Biochemist: The target is transcription initiation factor IIB from Natrialbaceae: MNTELELPIPVPRPQNVLPRLATTLEVPNEVRYRALEVADLAEKTRITIGRHPHGVAAACLYIAAQELGQQLTQRVIADVAGISATTLRTHRTVLLEALNDREVEH

The starting antibody Fv, numbered sequentially along each chain, is: VH: QVQLVQSGAEVKKPGSSVKVSCKASGGTFDNDMISWVRQAPGQGLEWMGRIFLDLDRINYAQKFQGRVTITADKSTSTAYMELSSLRSEDTAVYYCARYTPVPRRYISTYVMDVWGQGTAVTVSS VL: DIQMTQSPSSLSASVGDRVTITCRASQSVGKFLSWYQQKPGKAPKLLIYAASNLLSGVPSRFSGSGSGTDFTLTITSLQPEDFATYYCQQYSVRSDTFGQGTKVEIK

A model of the two together, with the target as the first chain:
Amino acid sequence: MNTELELPIPVPRPQNVLPRLATTLEVPNEVRYRALEVADLAEKTRITIGRHPHGVAAACLYIAAQELGQQLTQRVIADVAGISATTLRTHRTVLLEALNDREVEH
Amino acid sequence: QVQLVQSGAEVKKPGSSVKVSCKASGGTFDNDMISWVRQAPGQGLEWMGRIFLDLDRINYAQKFQGRVTITADKSTSTAYMELSSLRSEDTAVYYCARYTPVPRRYISTYVMDVWGQGTAVTVSS
Amino acid sequence: DIQMTQSPSSLSASVGDRVTITCRASQSVGKFLSWYQQKPGKAPKLLIYAASNLLSGVPSRFSGSGSGTDFTLTITSLQPEDFATYYCQQYSVRSDTFGQGTKVEIK
């Protein structure tokens, strides 16, 4: 996979943060692709407005990993993303509610 | 060691429903992933769905969407699979299977290596 | 759903033979593929995960290889206890699928 990074508008999107986190955490490509799908859905449903982009990206990776039979330790992903464990759990909850209200395409 | 004990064999009439239980022991149930897999006589394995207790989410195989309901009761460490509108083609052995993590530095792989004994369901007139 | 096709559907072999079973996916599954062994009346037993990783306690005569769409399970020197049906399973997407199975019979 080679996704050209868009130059960020002044506030980075979770999709711009997610690839670096995935690489650092040694996440398989299949998990990374699914996490980007979750991030896109989150953006479309506007649940990410006003939220920490690193928190959203970390939560997307956590959910995607587990869906594909992989487990990221919450403490480790929070440390790598530079957020608190509480921030990770909060964003995870918000994303899961959005996903439960509608199926993520693909 | 984790063990999965399933409910006993059932004989059902077409059009009815069946609910198979799968009780886990040893370890916590809160973070478990449980799959349901069936096998008709002389046939191969067929994945039906998976519940992610940590995510409070369920994925169903497209073939069973609308007829299968997978649930869990954390207080009793029991997962359930309910299949409705039964037909003779639903005659099969139904298995539950639990995922176990294989540890790694940052990310662990879950493997489906703990299986229940199977529950025979026969659908006949 | 991703379709998984195994070849052959069955084979006959003798103790000591080298046996090769293939599994083909309808689209790439990366390395998200497992192999199972099943004997009559028993639940499936996991042998290999992530295409090539042997589960602890599984004999070293079993090996797996491949990535993407084409995968192989190999048994080097078939033993009497290896006569069984073998299944591949992909888990690269939210919906798992098994291959139709390969029955390994005594010649």
């Amino acid at each position: 996979m080679n996704t050209e990074l868009e130059l960020p508008i002044p506030v980075p999107r979770p999709q711009n943060v997610l690839p670096r986190l995935a690489t650092t955490l040694e996440v398989p490509n299949e998990v990374r692709y699914r996490a980007l799908e979750v991030a896109d859905l989150a953006e479309k449903t506007r649940i990410t407005i006003g939220r920490h982009p690193h928190g959203v990206a970390a939560a997307c990776l956590y959910i995607a990993a587990q869906e594909l039979g992989q487990q990221l330790t919450q403490r480790v992903i929070a440390d790598v993303a530079g957020i608190s464990a509480t921030t990770l759990r909060t964003h995870r909850t918000v994303l899961l509610e959005a996903l439960n209200d509608r199926e993520v395409e693909h | 060691q984790v063990q999965l004990v399933q409910s006993g064999a059932e004989v059902k009439k077409p059009g009815s429903s069946v609910k198979v239980s799968c009780k886990a022991s040893g370890g916590t149930f809160d973070n478990d992933m449980i799959s349901w897999v069936r096998q008709a006589p002389g046939q191969g394995l067929e994945w039906m769905g998976r519940i992610f207790l940590d995510l409070d989410r369920i994925n169903y195989a497209q073939k069973f969407q609308g007829r299968v309901t997978i649930t869990a009761d954390k207080s009793t460490s029991t997962a359930y699979m309910e299949l409705s509108s039964l037909r003779s083609e639903d005659t099969a052995v139904y298995y539950c299977a639990r995922y176990t993590p294989v540890p790694r530095r940052y990310i662990s792989t879950y493997v489906m290596d703990v299986w229940g004994q199977g529950t025979a369901v026969t659908v006949s007139s | 759903d991703i379709q998984m096709t195994q070849s052959p559907s069955s084979l006959s072999a003798s103790v000591g033979d080298r046996v090769t079973i293939t599994c083909r996916a309808s689209q790439s599954v990366g390395k998200f593929l497992s192999w199972y062994q099943q004997k009559p009346g028993k639940a499936p037993k996991l042998l290999i995960y992530a295409a090539s990783n042997l589960l602890s306690g599984v004999p070293s005569r079993f090996s797996g290889s491949g990535s993407g769409t084409d995968f192989t399970l190999t048994i080097t020197s078939l033993q009497p206890e290896d006569f069984a049906t073998y299944y591949c399973q992909q888990y690269s997407v939210r919906s798992d699928t098994f291959g139709q199975g390969t029955k390994v019979e005594i010649k």

Structural biologist: The structures and binding effects are all model predictions, and experiments could show something different.

Biochemist: What happens with heavy S108Q+Y110H?

Structural biologist: That is a large predicted loss. In the starting design, these CDR-H3 residues make backbone-to-backbone hydrogen bonds, Ser108 with target Gln71 and Tyr110 with target Gly69. The tyrosine also lies along target Gly69 to Gln71 and hydrogen-bonds to Gln71. The mutant has no reliable pose, and neither edit can be blamed alone.

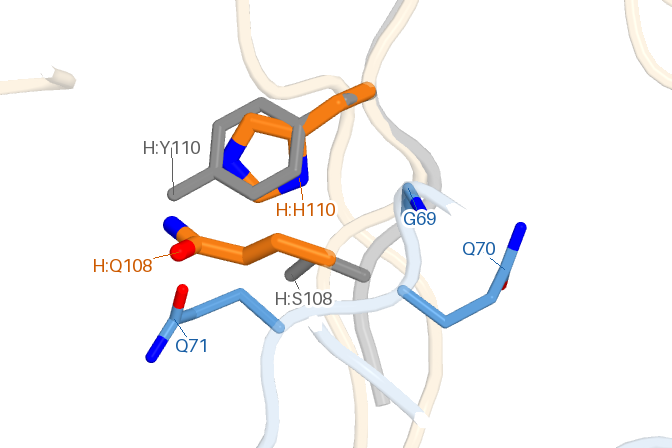
Heavy S108Q+Y110H near target Gly69, Gln70 and Gln71, with old side chains gray, new ones orange and target residues blue. Here and below, any dashes link polar atoms that lie close in one sampled model; only those that persist from model to model count as bonds in the text.

Biochemist: And heavy Y110D by itself?

Structural biologist: It scores far below the incumbent, still the starting design, and cannot be placed confidently. Aspartate is short and charged, so it probably cannot cover the surface that the ring does, and would be costly to shield from water.

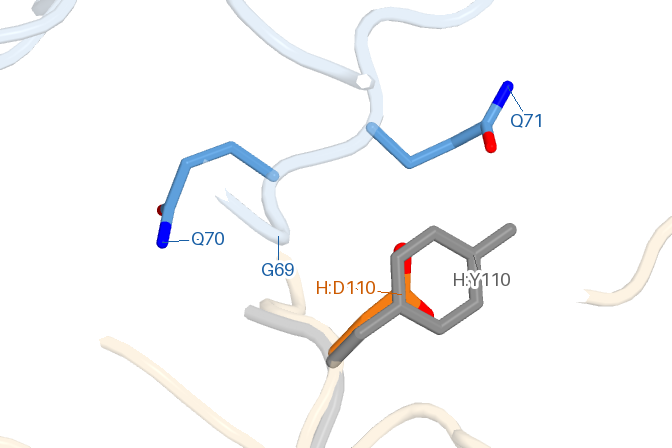
Heavy Y110D laid onto the earlier pose, near target Gly69, Gln70 and Gln71.

Biochemist: What about heavy Y110L?

Structural biologist: This mutant is a better predicted binder and becomes the incumbent. Leucine keeps the backbone bond to target Gly69 and the packing along Gly69 to Gln71, giving up the hydrogen bond to Gln71. I infer that nonpolar bulk matters more here than that bond.

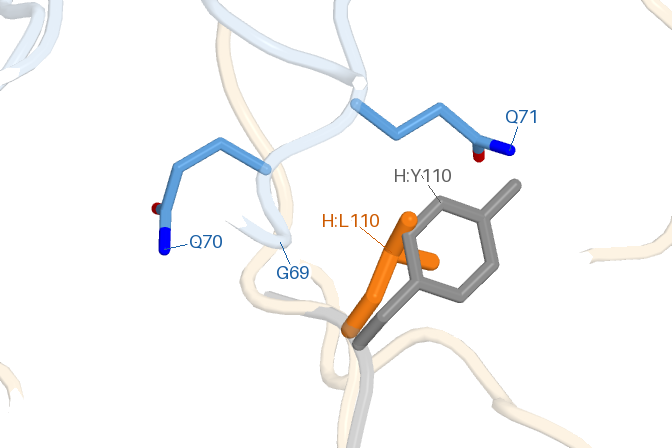
Heavy Y110L near target Gly69, Gln70 and Gln71.

Biochemist: How does heavy D54L fare?

Structural biologist: It falls far below the incumbent. Asp54, in CDR-H2, hydrogen-bonds to target Tyr62 and forms a salt bridge with target Arg92. A leucine side chain can do neither, and the mutant's placement is uncertain. This polar pocket probably needs a polar partner.

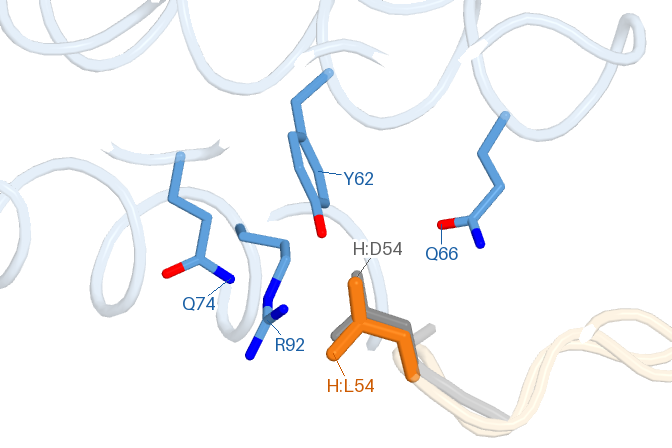
Heavy D54L laid onto the earlier pose, near target Tyr62, Gln66, Gln74 and Arg92.

Biochemist: What does light Y91F do?

Structural biologist: It brings a predicted gain and is carried forward. Tyr91, in CDR-L3, only grazes target Leu68 and Gln70, whereas phenylalanine rests against Leu68 and Gly69. Dropping the hydroxyl may let the ring settle onto this nonpolar patch.

Heavy-chain contacts shift too. Asp54 trades its bond to target Tyr62 for one to Gln66 and a backbone bond to Arg92. Leu55 moves from target Ile63 toward Glu67, and Tyr106 leaves target Val76.

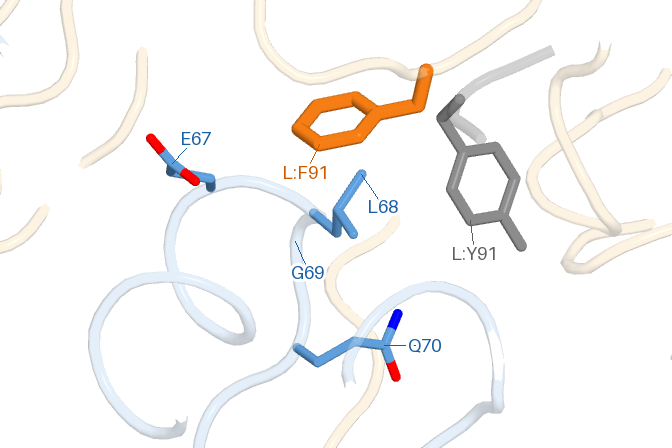
Light Y91F near target Glu67, Leu68, Gly69 and Gln70.

Biochemist: And heavy T109K?

Structural biologist: The mutant is a poorer predicted binder. Thr109 sits against target Gln70 and hydrogen-bonds to it, while lysine merely brushes Gly69 and Gln70. Light Phe32 also loses touch with Gln70. Despite new contacts elsewhere, the long chain seems a poor substitute for a short, well-placed hydroxyl.

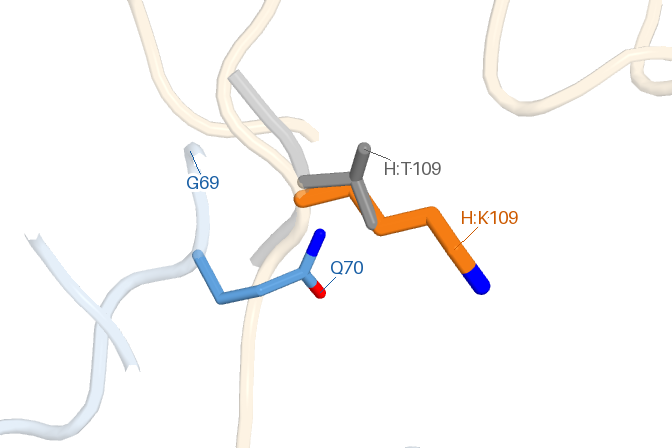
Heavy T109K near target Gly69 and Gln70.

Biochemist: What about a larger ring, heavy Y106W?

Structural biologist: It scores level with the incumbent, so tyrosine stays. Both rings lie against target Leu25 and Glu26, and the extra bulk finds no new partner. Nearby, heavy Ile107 loses its contact with target Val27.

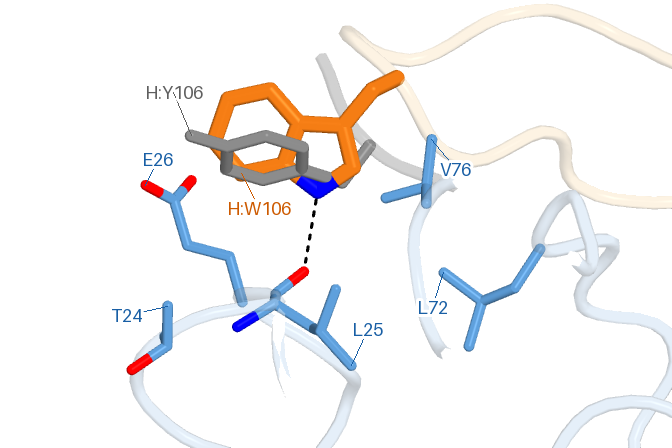
Heavy Y106W near target Thr24, Leu25, Glu26, Leu72 and Val76.

Biochemist: How does light S92P compare?

Structural biologist: The result is a predicted loss. Serine hardly reaches target Glu67 and Leu68, and proline does pack against Leu68. But light Phe91 then loses Leu68, and light Val93 loses target Arg34. Proline's rigid backbone may help one contact at its neighbours' expense.

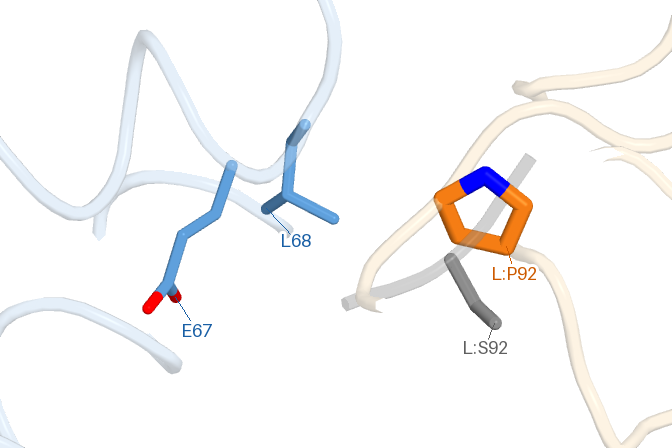
Light S92P near target Glu67 and Leu68.

Biochemist: What happens with heavy L110I?

Structural biologist: Predicted binding is essentially unchanged, and leucine is retained. Isoleucine makes the same backbone bond to target Gly69 and the same contacts with Gly69 and Gln71. Where the side chain branches appears to matter little.

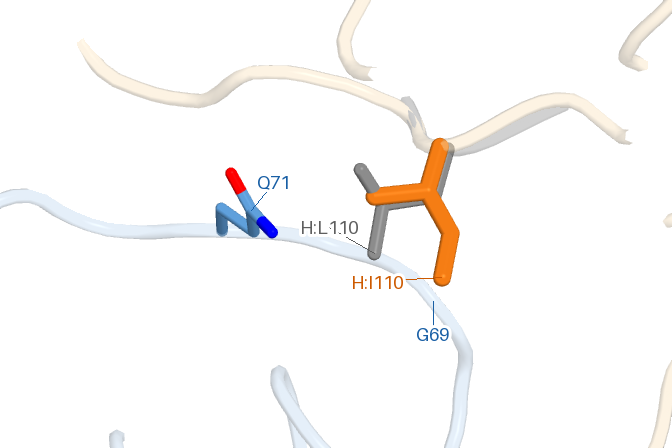
Heavy L110I near target Gly69 and Gln71.

Biochemist: And light R94S?

Structural biologist: There is no clear predicted gain or loss, so the incumbent stands. Arg94 lies against target Glu103, forming a salt bridge and a hydrogen bond to its backbone, while serine makes no lasting contact. The pair probably contributes little, as is common for salt bridges exposed to water.

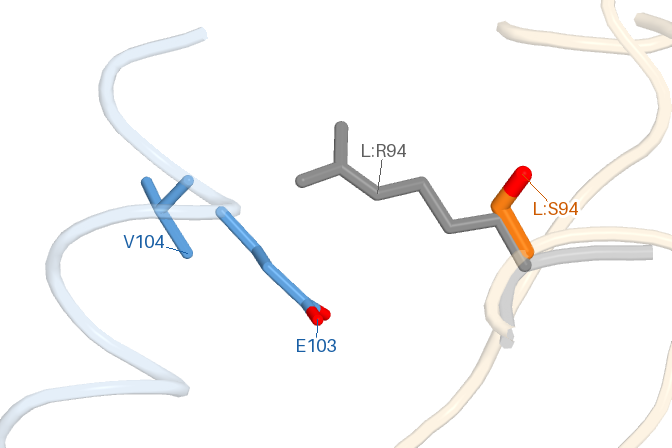
Light R94S near target Glu103 and Val104.

Biochemist: What does heavy D54E do?

Structural biologist: It scores about even with the incumbent and is not kept. Glutamate preserves the hydrogen bond to target Gln66, along with the backbone bond and salt bridge to target Arg92. The site apparently accommodates either length of acidic side chain.

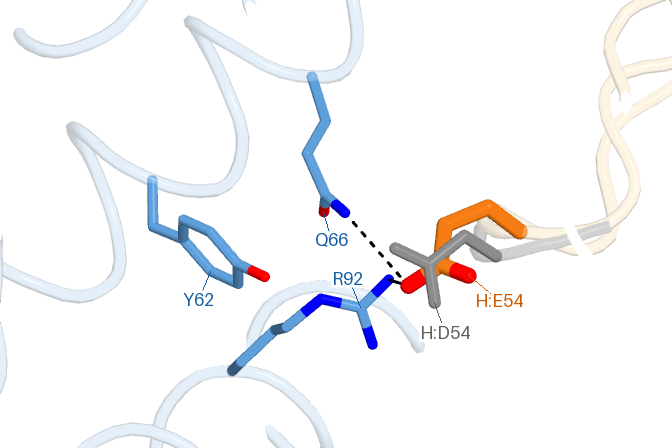
Heavy D54E near target Tyr62, Gln66 and Arg92.

Biochemist: What about heavy D56S+L110F?

Structural biologist: This is neither a better nor a poorer predicted binder, so both edits are dropped. At heavy 56, aspartate and serine alike only skim target Asn100. Phe110 keeps leucine's contacts and adds target Gln70. That fits a tolerance for various hydrophobic shapes, though the two edits could mask each other.

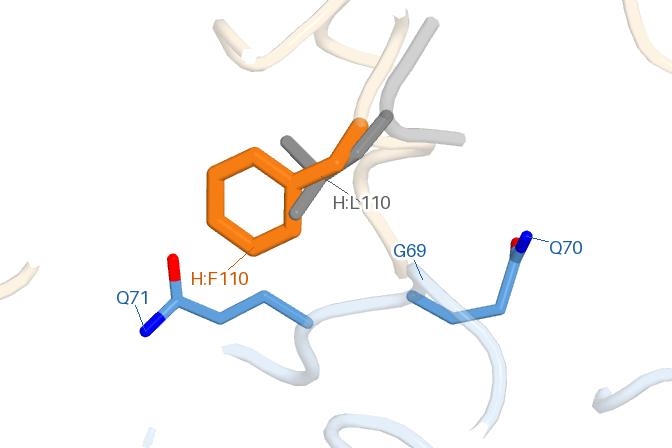
Heavy L110F near target Gly69, Gln70 and Gln71.

Biochemist: How does heavy F52Q+light V93Q fare?

Structural biologist: The pair scores above the incumbent and replaces it. Heavy Phe52 leans on target Glu67, whereas Gln52 hydrogen-bonds to the backbone of target Gln66. Light Val93 touches target Arg34, Glu67 and Leu68, while Gln93 keeps only Glu67.

Glutamines may suit this polar helix surface better than hydrophobic groups, but I cannot divide the credit. The predicted gain comes even though heavy Asp54 loses its salt bridge to target Arg92 and heavy Leu55 its backbone bond to target Asn100.

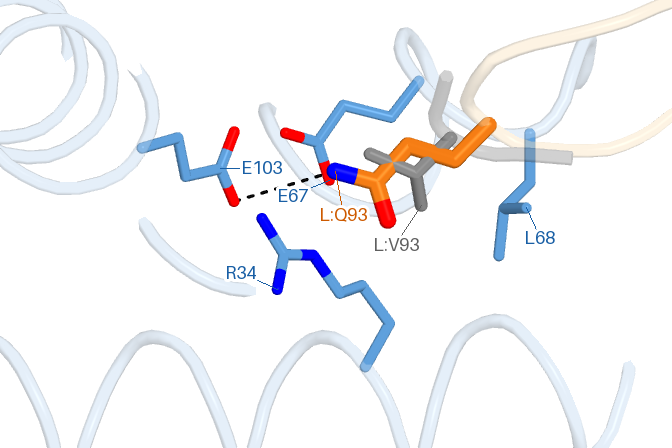
Light V93Q near target Arg34, Glu67, Leu68 and Glu103.

Biochemist: And heavy P101T?

Structural biologist: It is a poorer predicted binder. Either residue makes only a glancing contact with target Gln71, and heavy Leu55 even regains its bond to target Asn100, so the contacts don't explain the result. Proline may help hold CDR-H3 in shape.

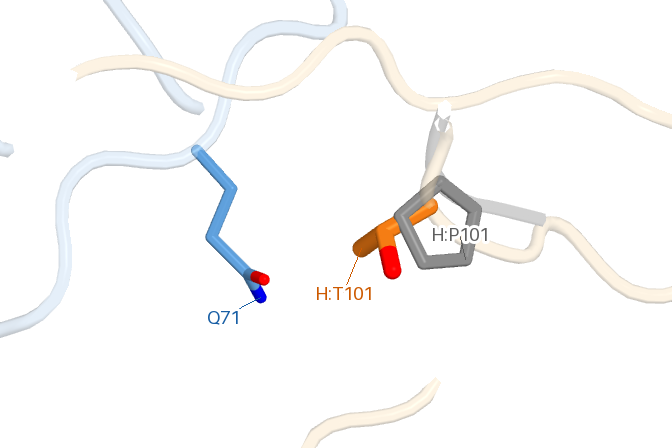
Heavy P101T near target Gln71.

Biochemist: What happens with light K31R?

Structural biologist: The prediction hardly moves, and lysine stays. This CDR-L1 position hydrogen-bonds to target Glu30 through its own backbone, which works with either side chain.

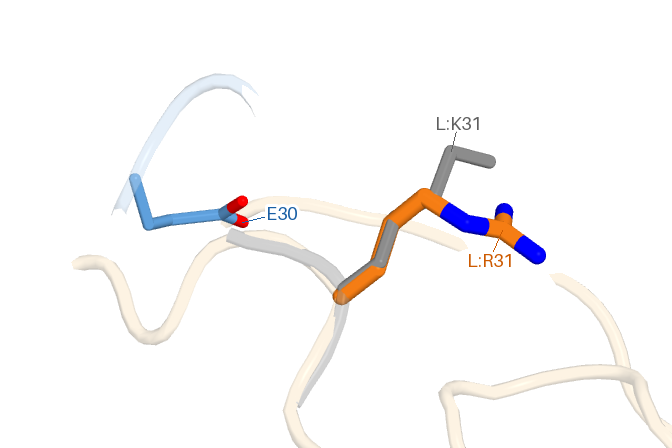
Light K31R near target Glu30.

Biochemist: What about heavy Q52H?

Structural biologist: It roughly ties with the incumbent, which keeps glutamine. Histidine makes the same hydrogen bond to the backbone of target Gln66, so either donor seems to serve. Heavy Asp54 recovers its salt bridge to target Arg92, while light Arg94 loses its own to target Glu103.

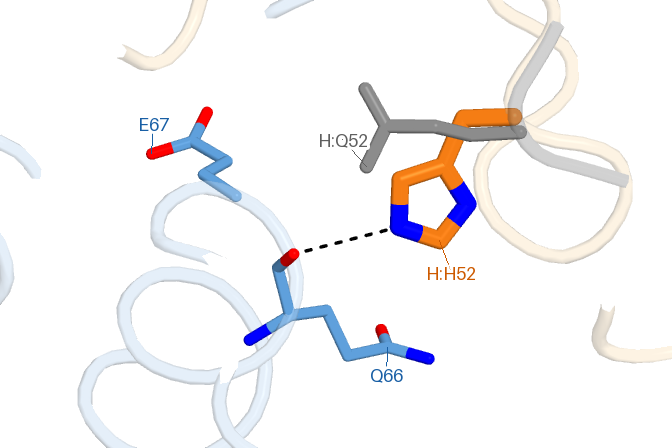
Heavy Q52H near target Gln66 and Glu67.

Biochemist: How does heavy M33R+Q52I compare?

Structural biologist: Together they give no appreciable predicted change and are not adopted. Met33, in CDR-H1, scarcely meets target Gly69, but arginine hydrogen-bonds to the backbone of target Gln66 and Glu67. Ile52 gives up the bond to Gln66, so Arg33 may be taking over that role. Light Phe91 loses target Leu68 and Gly69, while heavy Asp54 gains bonds to target Tyr62 and Arg92, and these changes may cancel.

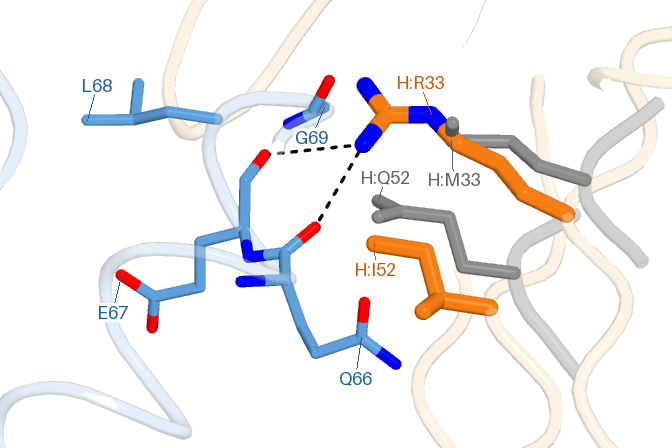
Heavy M33R+Q52I near target Gln66, Glu67, Leu68 and Gly69.

Biochemist: Which design is best overall?

Structural biologist: The one with heavy F52Q+Y110L and light Y91F+V93Q. It shows a large predicted gain over the start and has a confidently modelled interface.

Its sequence is: VH: QVQLVQSGAEVKKPGSSVKVSCKASGGTFDNDMISWVRQAPGQGLEWMGRIQLDLDRINYAQKFQGRVTITADKSTSTAYMELSSLRSEDTAVYYCARYTPVPRRYISTLVMDVWGQGTAVTVSS VL: DIQMTQSPSSLSASVGDRVTITCRASQSVGKFLSWYQQKPGKAPKLLIYAASNLLSGVPSRFSGSGSGTDFTLTITSLQPEDFATYYCQQFSQRSDTFGQGTKVEIK

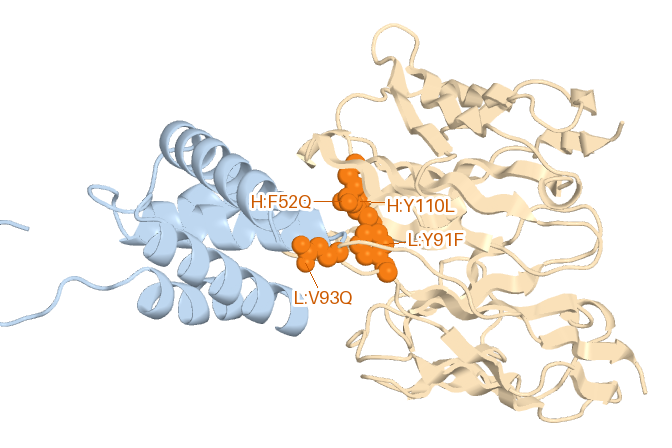
The whole final complex, with the target pale blue, the binder pale orange and side chains that differ from the start as orange spheres.

Biochemist: So what does this target want from a binder?

Structural biologist: The predictions favor a CDR-H3 that pairs with target Gly69 and Gln71 through the backbones of heavy 110 and 108. They favor a sizeable hydrophobic residue at heavy 110, threonine at 109 to bond with target Gln70, and proline at 101. An aromatic ring at heavy 106 covers target Leu25 and Glu26, and phenylalanine at light 91 suits target Leu68 and Gly69.

Around target Gln66 and Arg92, they favor polar groups: aspartate or glutamate at heavy 54, and a hydrogen-bond donor such as glutamine at heavy 52, alongside glutamine at light 93. Heavy Leu55, Arg57 and Ile107 and light Phe32 also carry contacts, though no mutant tests them.

The choices to avoid, by these predictions, are aspartate at heavy 110, heavy S108Q+Y110H, leucine at heavy 54, lysine at heavy 109, threonine at heavy 101 and proline at light 92. Extra bulk at heavy 106 and the salt bridge from light 94 to target Glu103 appear to add little.